# Side-chain replacements in a minibinder against a family 1 glycosyltransferase

The starting design was a 64-residue minibinder modelled against a glycosyltransferase family 1 protein from Micrococcaceae. Structures were computed rather than measured, and every binding outcome is a prediction drawn from the modelled interface.

Target sequence: MVRALEQRGHPCILFLYDRNDDDVSRHEAVIRHHWPTMDAEIRSATQGMDGIDAVVASSWPTAHVIAARAHRSIHRFYFIQDFEPYFYPRGALYTLAENSYRFGFATIALGDMIGGVLKAELGLIPEATVPFGCDTDIYHLVQGQHGRHGRSGVVFYAKRSVDRRGYVIAKMALEEFHTLRPDQEIHVYGDKTSGWSIPVTNHGNLSPQQLNELYNQTVAGLAISFTNISLVPGELLAAGNVPVLNESPFSSEELQNPDVVWAPASPRRLAAALAGVVGATDLDERAQRIAQRPRTDWSQSQAAFADIVESHCTGNSGGG

Starting design: MLRIIIELDNRALKAIRRLAYQNPPFARALGMDPDDFDPNDDDEDDAGSDTAEEARYLRAQLMG

The two are predicted to dock like this:
Amino acid sequence: MVRALEQRGHPCILFLYDRNDDDVSRHEAVIRHHWPTMDAEIRSATQGMDGIDAVVASSWPTAHVIAARAHRSIHRFYFIQDFEPYFYPRGALYTLAENSYRFGFATIALGDMIGGVLKAELGLIPEATVPFGCDTDIYHLVQGQHGRHGRSGVVFYAKRSVDRRGYVIAKMALEEFHTLRPDQEIHVYGDKTSGWSIPVTNHGNLSPQQLNELYNQTVAGLAISFTNISLVPGELLAAGNVPVLNESPFSSEELQNPDVVWAPASPRRLAAALAGVVGATDLDERAQRIAQRPRTDWSQSQAAFADIVESHCTGNSGGG
Amino acid sequence: MLRIIIELDNRALKAIRRLAYQNPPFARALGMDPDDFDPNDDDEDDAGSDTAEEARYLRAQLMG
């Protein structure tokens, strides 16, 4: 996003919204270290917006700040990466997140699933939708490295504190899967498992490169989300791994990939889907077919975002 | 030429701090004590925060 705008001759400024008034210099040093080619200025979100043509909200709190502070002459965009009301129980935070979509911003949704949810929940049609990407320099099929042992077992991203990642359902599904396929390894990364009745390999936190290695060594990945499609399914597919996903509204419209295995969000149905995937025919030929499918890196999504911003700010939105 | 602000919230800032704490000597050079960082420390407006996932989304926002 930022670099795509910069390459088009548009100076960017990152406004850091920190409710704790922490030193911006520390966050700037981390950003400069990890993104050394980005030229964007970095400022506190308390600074003024003089001489600004456009401002982009990235989450519901930033949308509230912009609605209160930005002059009406500034073009206001909302990059909606998830339906954030679903992060909360029905209450005050759910309502504030929902209200953030009603300030009259030009809304840009990440993926067709969130576009569908916004329309169904709020009657909101986004200005545009931009596609998901994948870090294809990191996540890819590794040729010849695994041919001696092949692929075996399943992998799961464990996040115990984030209910929308489905840890409780995944634990139950993997316990049932072990009953069906006691010969199959179960790999978990992220949070370490506790109180599981089955043997699992706990990897802890993995680097992206280590994660690609694990995805190349396993057959299927259980990736549960009760909100937007996570980044995990695209990364699994890039590594030749079979995503096993829970069905949810509009999710199949986001992932129109025939190698994705969908099941209802029930432990028994997810376990049966995993068992079917690991019991299939030549796993290496399947992994090659999966990894060879065309995929979008993030550059296409970032270019689409930049096109929308330019079109909206020049008044060419009417077909120019 | 357009001058564009992108606003990053507290979840994005927490994800940025996580990147620093993955390199303890770098974090200490910035005066960031690695023992003070809890990526799972939720408050009410951060409920359901996934700092590792937010760090991956920052690549999409800042790269390319």

The binder's strand, Arg3 to Leu8, paired with target segments around Ile13 and Ala54. Its first two helices lay against the target surface from Arg26 to Trp35, an acidic loop met target Arg19, and the last helix reached target Leu231, Trp298 and the N-terminus. This design served as the first lead.

## L2A

Replacing binder Leu2 with alanine left predicted binding essentially unchanged. The smaller loop residue lost target Glu310 but still touched His10, Asp53 and Cys313 and kept its backbone hydrogen bond to His10. Leucine's extra reach appeared to contribute little. The current lead was retained.

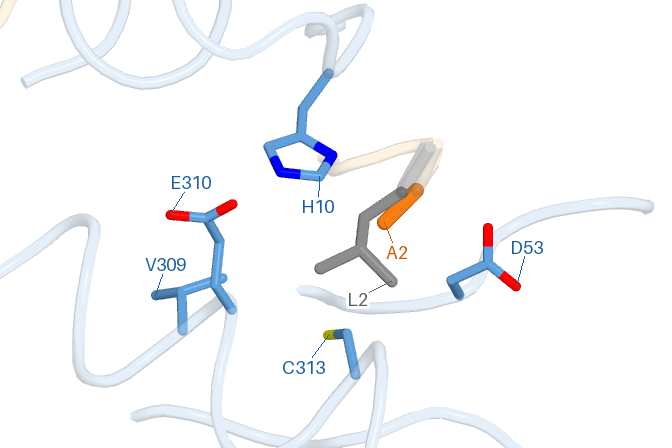
L2A beside target His10, Asp53, Glu310 and Cys313, with the old side chain gray, the new one orange and target residues blue. These views use one predicted model apiece and draw its polar contacts as dashes; the text counts only contacts that most of the models share.

## L19N

The L19N replacement was computed to be unfavorable and was dropped. In the binder's first helix, Leu19 had rested against target His34 and Trp35, whereas asparagine reached only His34. A short polar amide is probably a poor substitute for leucine against an indole ring.

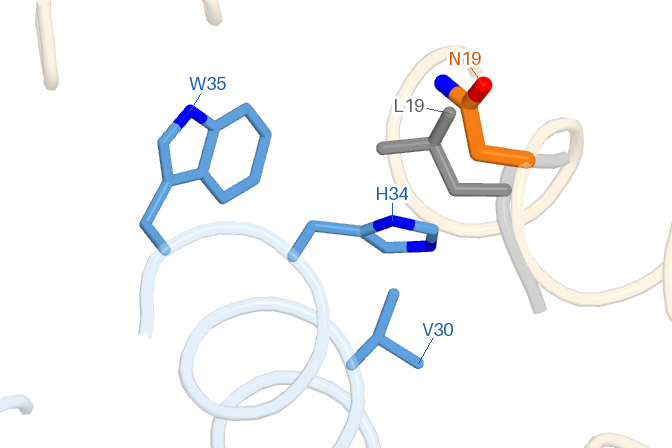
L19N with target Val30, His34 and Trp35.

## L2N

With L2N, the modelled interface was about as favorable as before, and the lead stood. Asparagine added a hydrogen bond to target His10 and, like alanine, lost target Glu310. Binder position 2 thus seemed to accept small, polar and aliphatic residues alike.

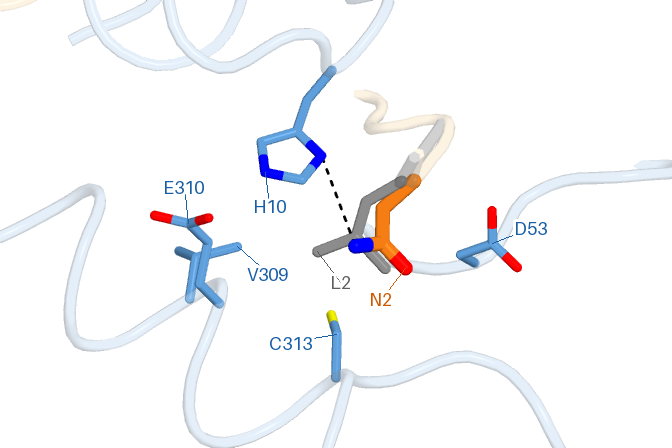
L2N among target His10, Asp53, Glu310 and Cys313.

## I16L

I16L made no appreciable difference to predicted binding and was not adopted. Leucine preserved this first-helix position's contacts with target His27, Val30 and Ile31 and added Trp35. Elsewhere, the binder's long loop gained hydrogen bonds, while its Arg17 lost the bond to target His27. Either aliphatic isomer apparently suited this largely nonpolar patch.

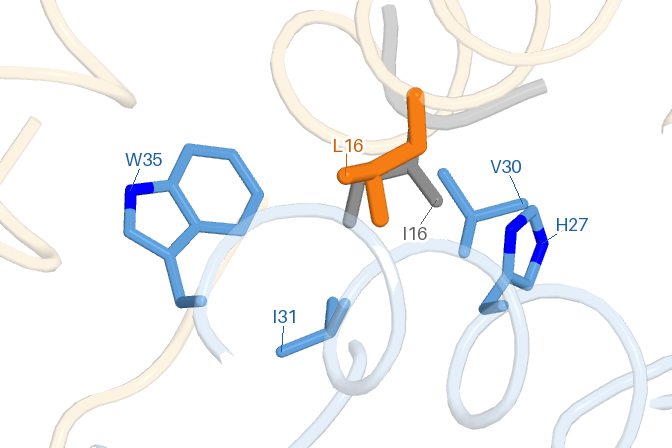
I16L facing target His27, Val30, Ile31 and Trp35.

## R3V/R17M/L58I

Predicted binding was sharply reduced in the R3V/R17M/L58I mutant. In the current lead, binder Arg3 lay against target Ile52, binder Arg17 hydrogen-bonded to target His27, and binder Leu58 touched target Trp35. The mutant could not be placed reliably on the target, so its contacts offered no explanation, and it was set aside.

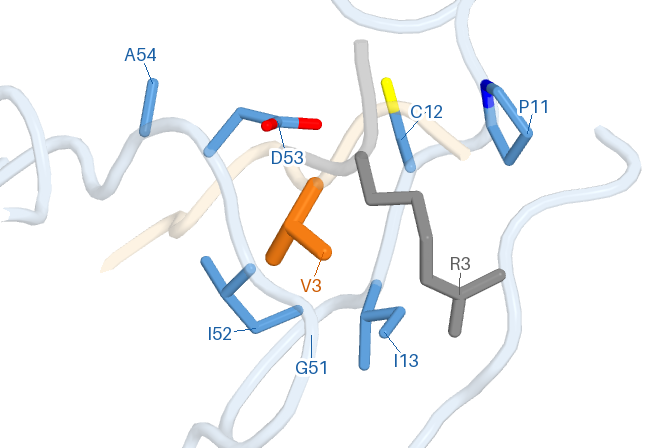
R3V laid onto the earlier design's pose, near target Ile52, Asp53 and Ala54.

## I16W/D46H/Y57F

Together, I16W/D46H/Y57F were computed to be strongly unfavorable, leaving the lead in place. No dependable binding geometry emerged. Tryptophan may have crowded the site at target His27, Val30 and Ile31, and histidine removed the charge that paired binder Asp46 with target Arg19. Binder residue 57, previously against target Leu231, lost its hydroxyl. These effects could not be separated.

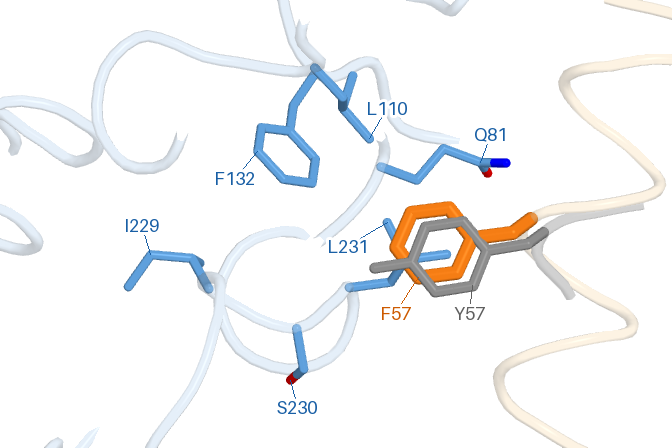
Y57F with target Gln81, Leu110 and Leu231.

## G31Y/A47L/R56P

The G31Y/A47L/R56P combination was predicted to diminish binding greatly and was discarded. Its position on the target was uncertain. Beforehand, binder Gly31 had grazed target Arg26, binder Ala47 had touched target Tyr88, and binder Arg56 had formed a salt bridge with target Glu235. Proline cannot make that bridge and tends to disrupt helices, although either enlarged loop residue could also have contributed.

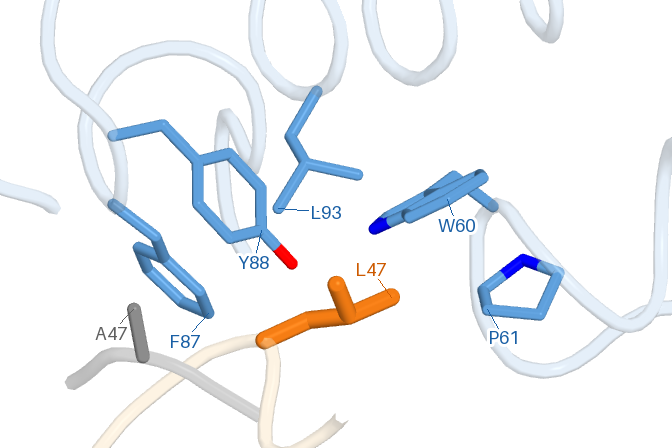
A47L superimposed on the earlier design's pose, near target Trp60, Phe87, Tyr88 and Leu93.

## A47G

The modelled interface improved with A47G, which became the current lead. Binder residue 47 gave up its contact with target Tyr88 and made a backbone hydrogen bond to target Arg164. Glycine permits backbone angles that alanine disfavors, which may have let the loop turn toward the arginine.

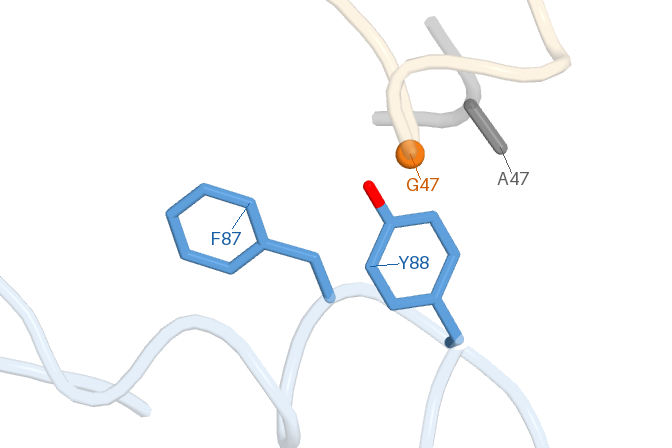
A47G beside target Phe87 and Tyr88.

## D45L

Added to A47G, D45L was predicted to boost binding and was carried forward. Binder Asp45 had formed a salt bridge with target Arg19. Leucine instead nestled against target Arg19, Trp60 and Leu93, with a backbone hydrogen bond to Tyr88. Covering this hydrophobic patch plausibly outweighed the lost ion pair, especially as binder Asp43 and Asp46 remained to balance the arginine.

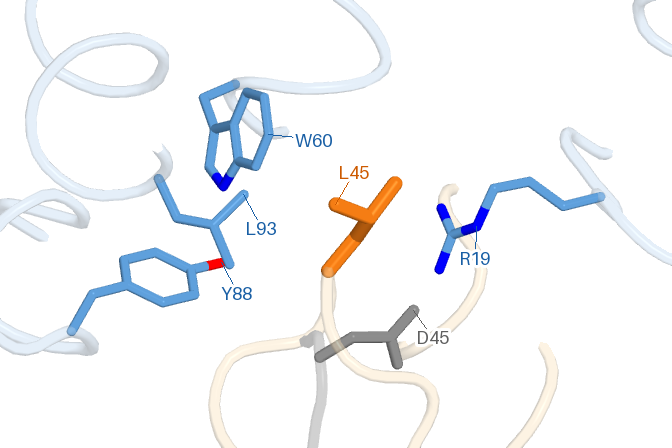
D45L among target Arg19, Trp60, Tyr88 and Leu93.

## M1H/E7L/R56Y

Relative to the A47G/D45L lead, M1H/E7L/R56Y reduced predicted binding and was not kept. Binder residue 1 remained peripheral, and Leu7 in the strand added target Val65 to the existing contacts. Binder Tyr56 kept target Leu231 and reached Trp298, but forfeited the salt bridge to Glu235. That loss is a reasonable explanation, though it was not tested alone.

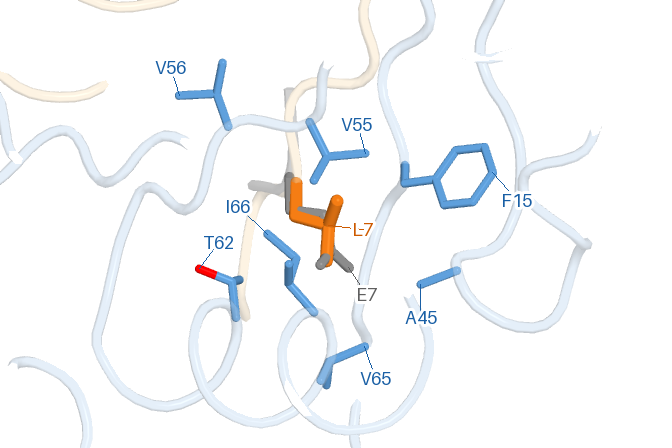
E7L with target Phe15, Thr62, Val65 and Ile66.

## R3S/R17Q/F26Y

The modelled interface deteriorated markedly with R3S/R17Q/F26Y, so the lead was retained. Binder Ser3 preserved the strand pairing but lost the salt bridge that arginine made to target Glu41 in the current lead, while relieving a like-charge approach to target Arg43. Binder Gln17 touched target His27 without the former hydrogen bond, and binder Tyr26 added a bond to the backbone of target Ala29. Both mutants lacking binder Arg3 and Arg17 fared very poorly, suggesting that at least one of these arginines mattered.

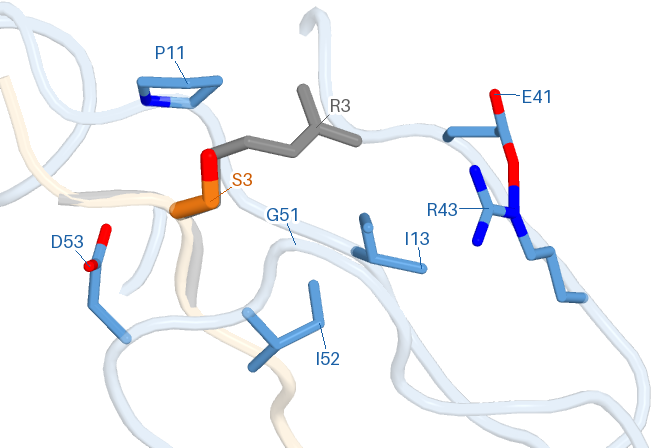
R3S near target Glu41, Arg43, Ile52 and Asp53.

## R18Y/T51P/M63Q

Predicted binding was improved by R18Y/T51P/M63Q, and all three joined A47G/D45L in the current lead. Binder residues 18 and 51 went from marginal contact to no persistent contact. Binder Met63 had lain against target Arg3, Trp35, Thr37 and Met38, whereas glutamine made backbone hydrogen bonds with target Met1 and Gln302. Binder Glu53 also regained a salt bridge to target Arg165. The tail may have settled better, or proline may have steadied the start of the last helix, but no replacement could be credited individually.

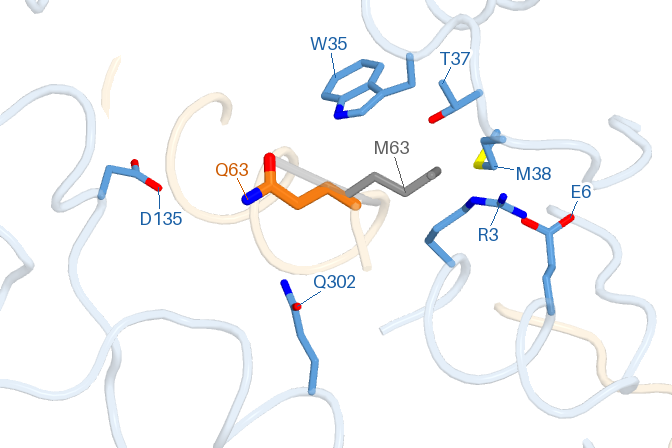
M63Q with target Arg3, Trp35, Met38 and Gln302.

## I4L/Y57F/L62S

The I4L/Y57F/L62S mutant was computed to be highly unfavorable and was rejected. Binder Leu4 exchanged target Leu5 for Cys12 with strand pairing intact, and binder Phe57 added target Gln81 and Trp298. Binder Leu62 had filled a hydrophobic site formed by target Val2, Leu14, Trp35 and Met38, of which serine retained only Trp35, now with a hydrogen bond. Vacating that site was a likely cost, although the other replacements could have shared responsibility.

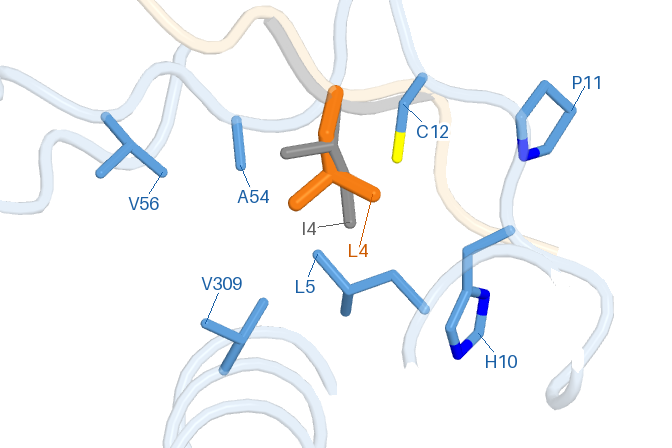
I4L among target Leu5, His10, Cys12 and Ala54.

## Q61Y

Q61Y was computed to be roughly neutral and did not displace the lead. Tyrosine traded the last helix's hydrogen bond to target Gln81 for contact with Phe79, while the backbone bonds to target Met1 and Val2 persisted. Aromatic packing may have offset the lost polar interaction.

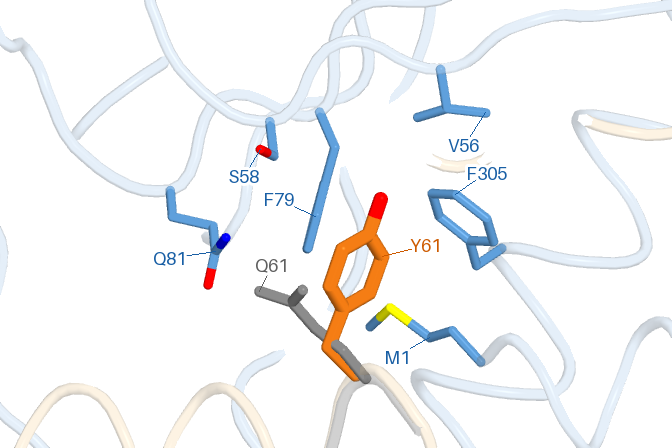
Q61Y beside target Met1, Phe79 and Gln81.

## I4V/I5Y/L45E

With I4V/I5Y/L45E, predicted binding was reduced, and the mutant was not adopted. Binder Val4 lost target His10, while binder Tyr5 kept its packing and added hydrogen bonds to target Arg43 and the backbone of target Gly48. Binder Glu45 restored the salt bridge to target Arg19 but lost target Leu93. This agreed with the preference for leucine seen in D45L, though the strand replacements may also have carried a cost.

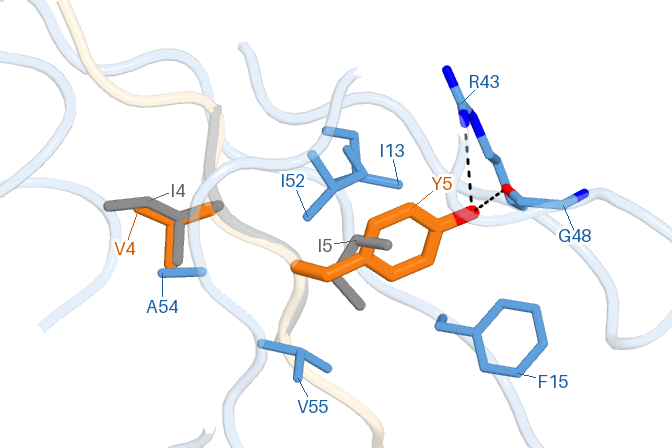
I5Y and I4V with target Ile13, Phe15, Arg43, Gly48 and Ala54.

## The final design and the target's preferences

The best design overall carried R18Y/D45L/A47G/T51P/M63Q. Its interface was modelled with confidence, and its predicted binding was greatly improved over the start.

Final design: MLRIIIELDNRALKAIRYLAYQNPPFARALGMDPDDFDPNDDDELDGGSDPAEEARYLRAQLQG

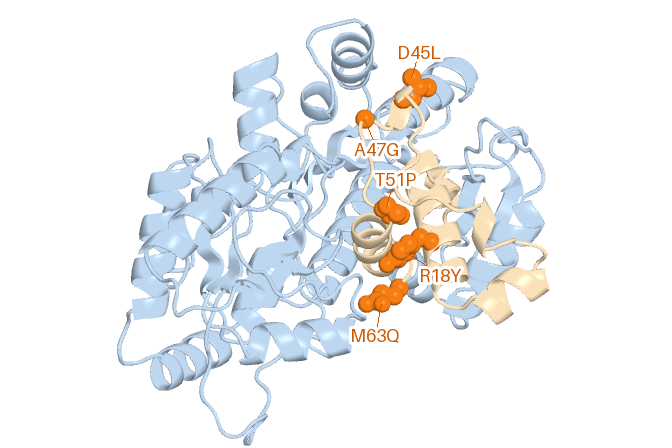
The final complex, with the target pale blue, the binder pale orange and side chains that differ from the start as orange spheres.

The predictions favored a binder whose strand paired with the target along both edges, with aliphatic residues at positions 4 to 6. Hydrophobic side chains suited binder position 19 against target Trp35, position 45 against target Trp60 and Leu93, and probably position 62 near target Leu14 and Met38. Glycine was preferred to alanine at binder position 47. Position 16 accepted isoleucine or leucine, and positions 2 and 61 tolerated the replacements tried.

On the less direct evidence of combined replacements, the predictions also favored keeping binder Arg3, Arg17, Asp46 and Arg56, and adopting Tyr18, Pro51 and Gln63 as a set. They argued against short polar or acidic residues at the hydrophobic anchors and, more tentatively, against a bulky ring at position 16 or proline in the middle of the last helix.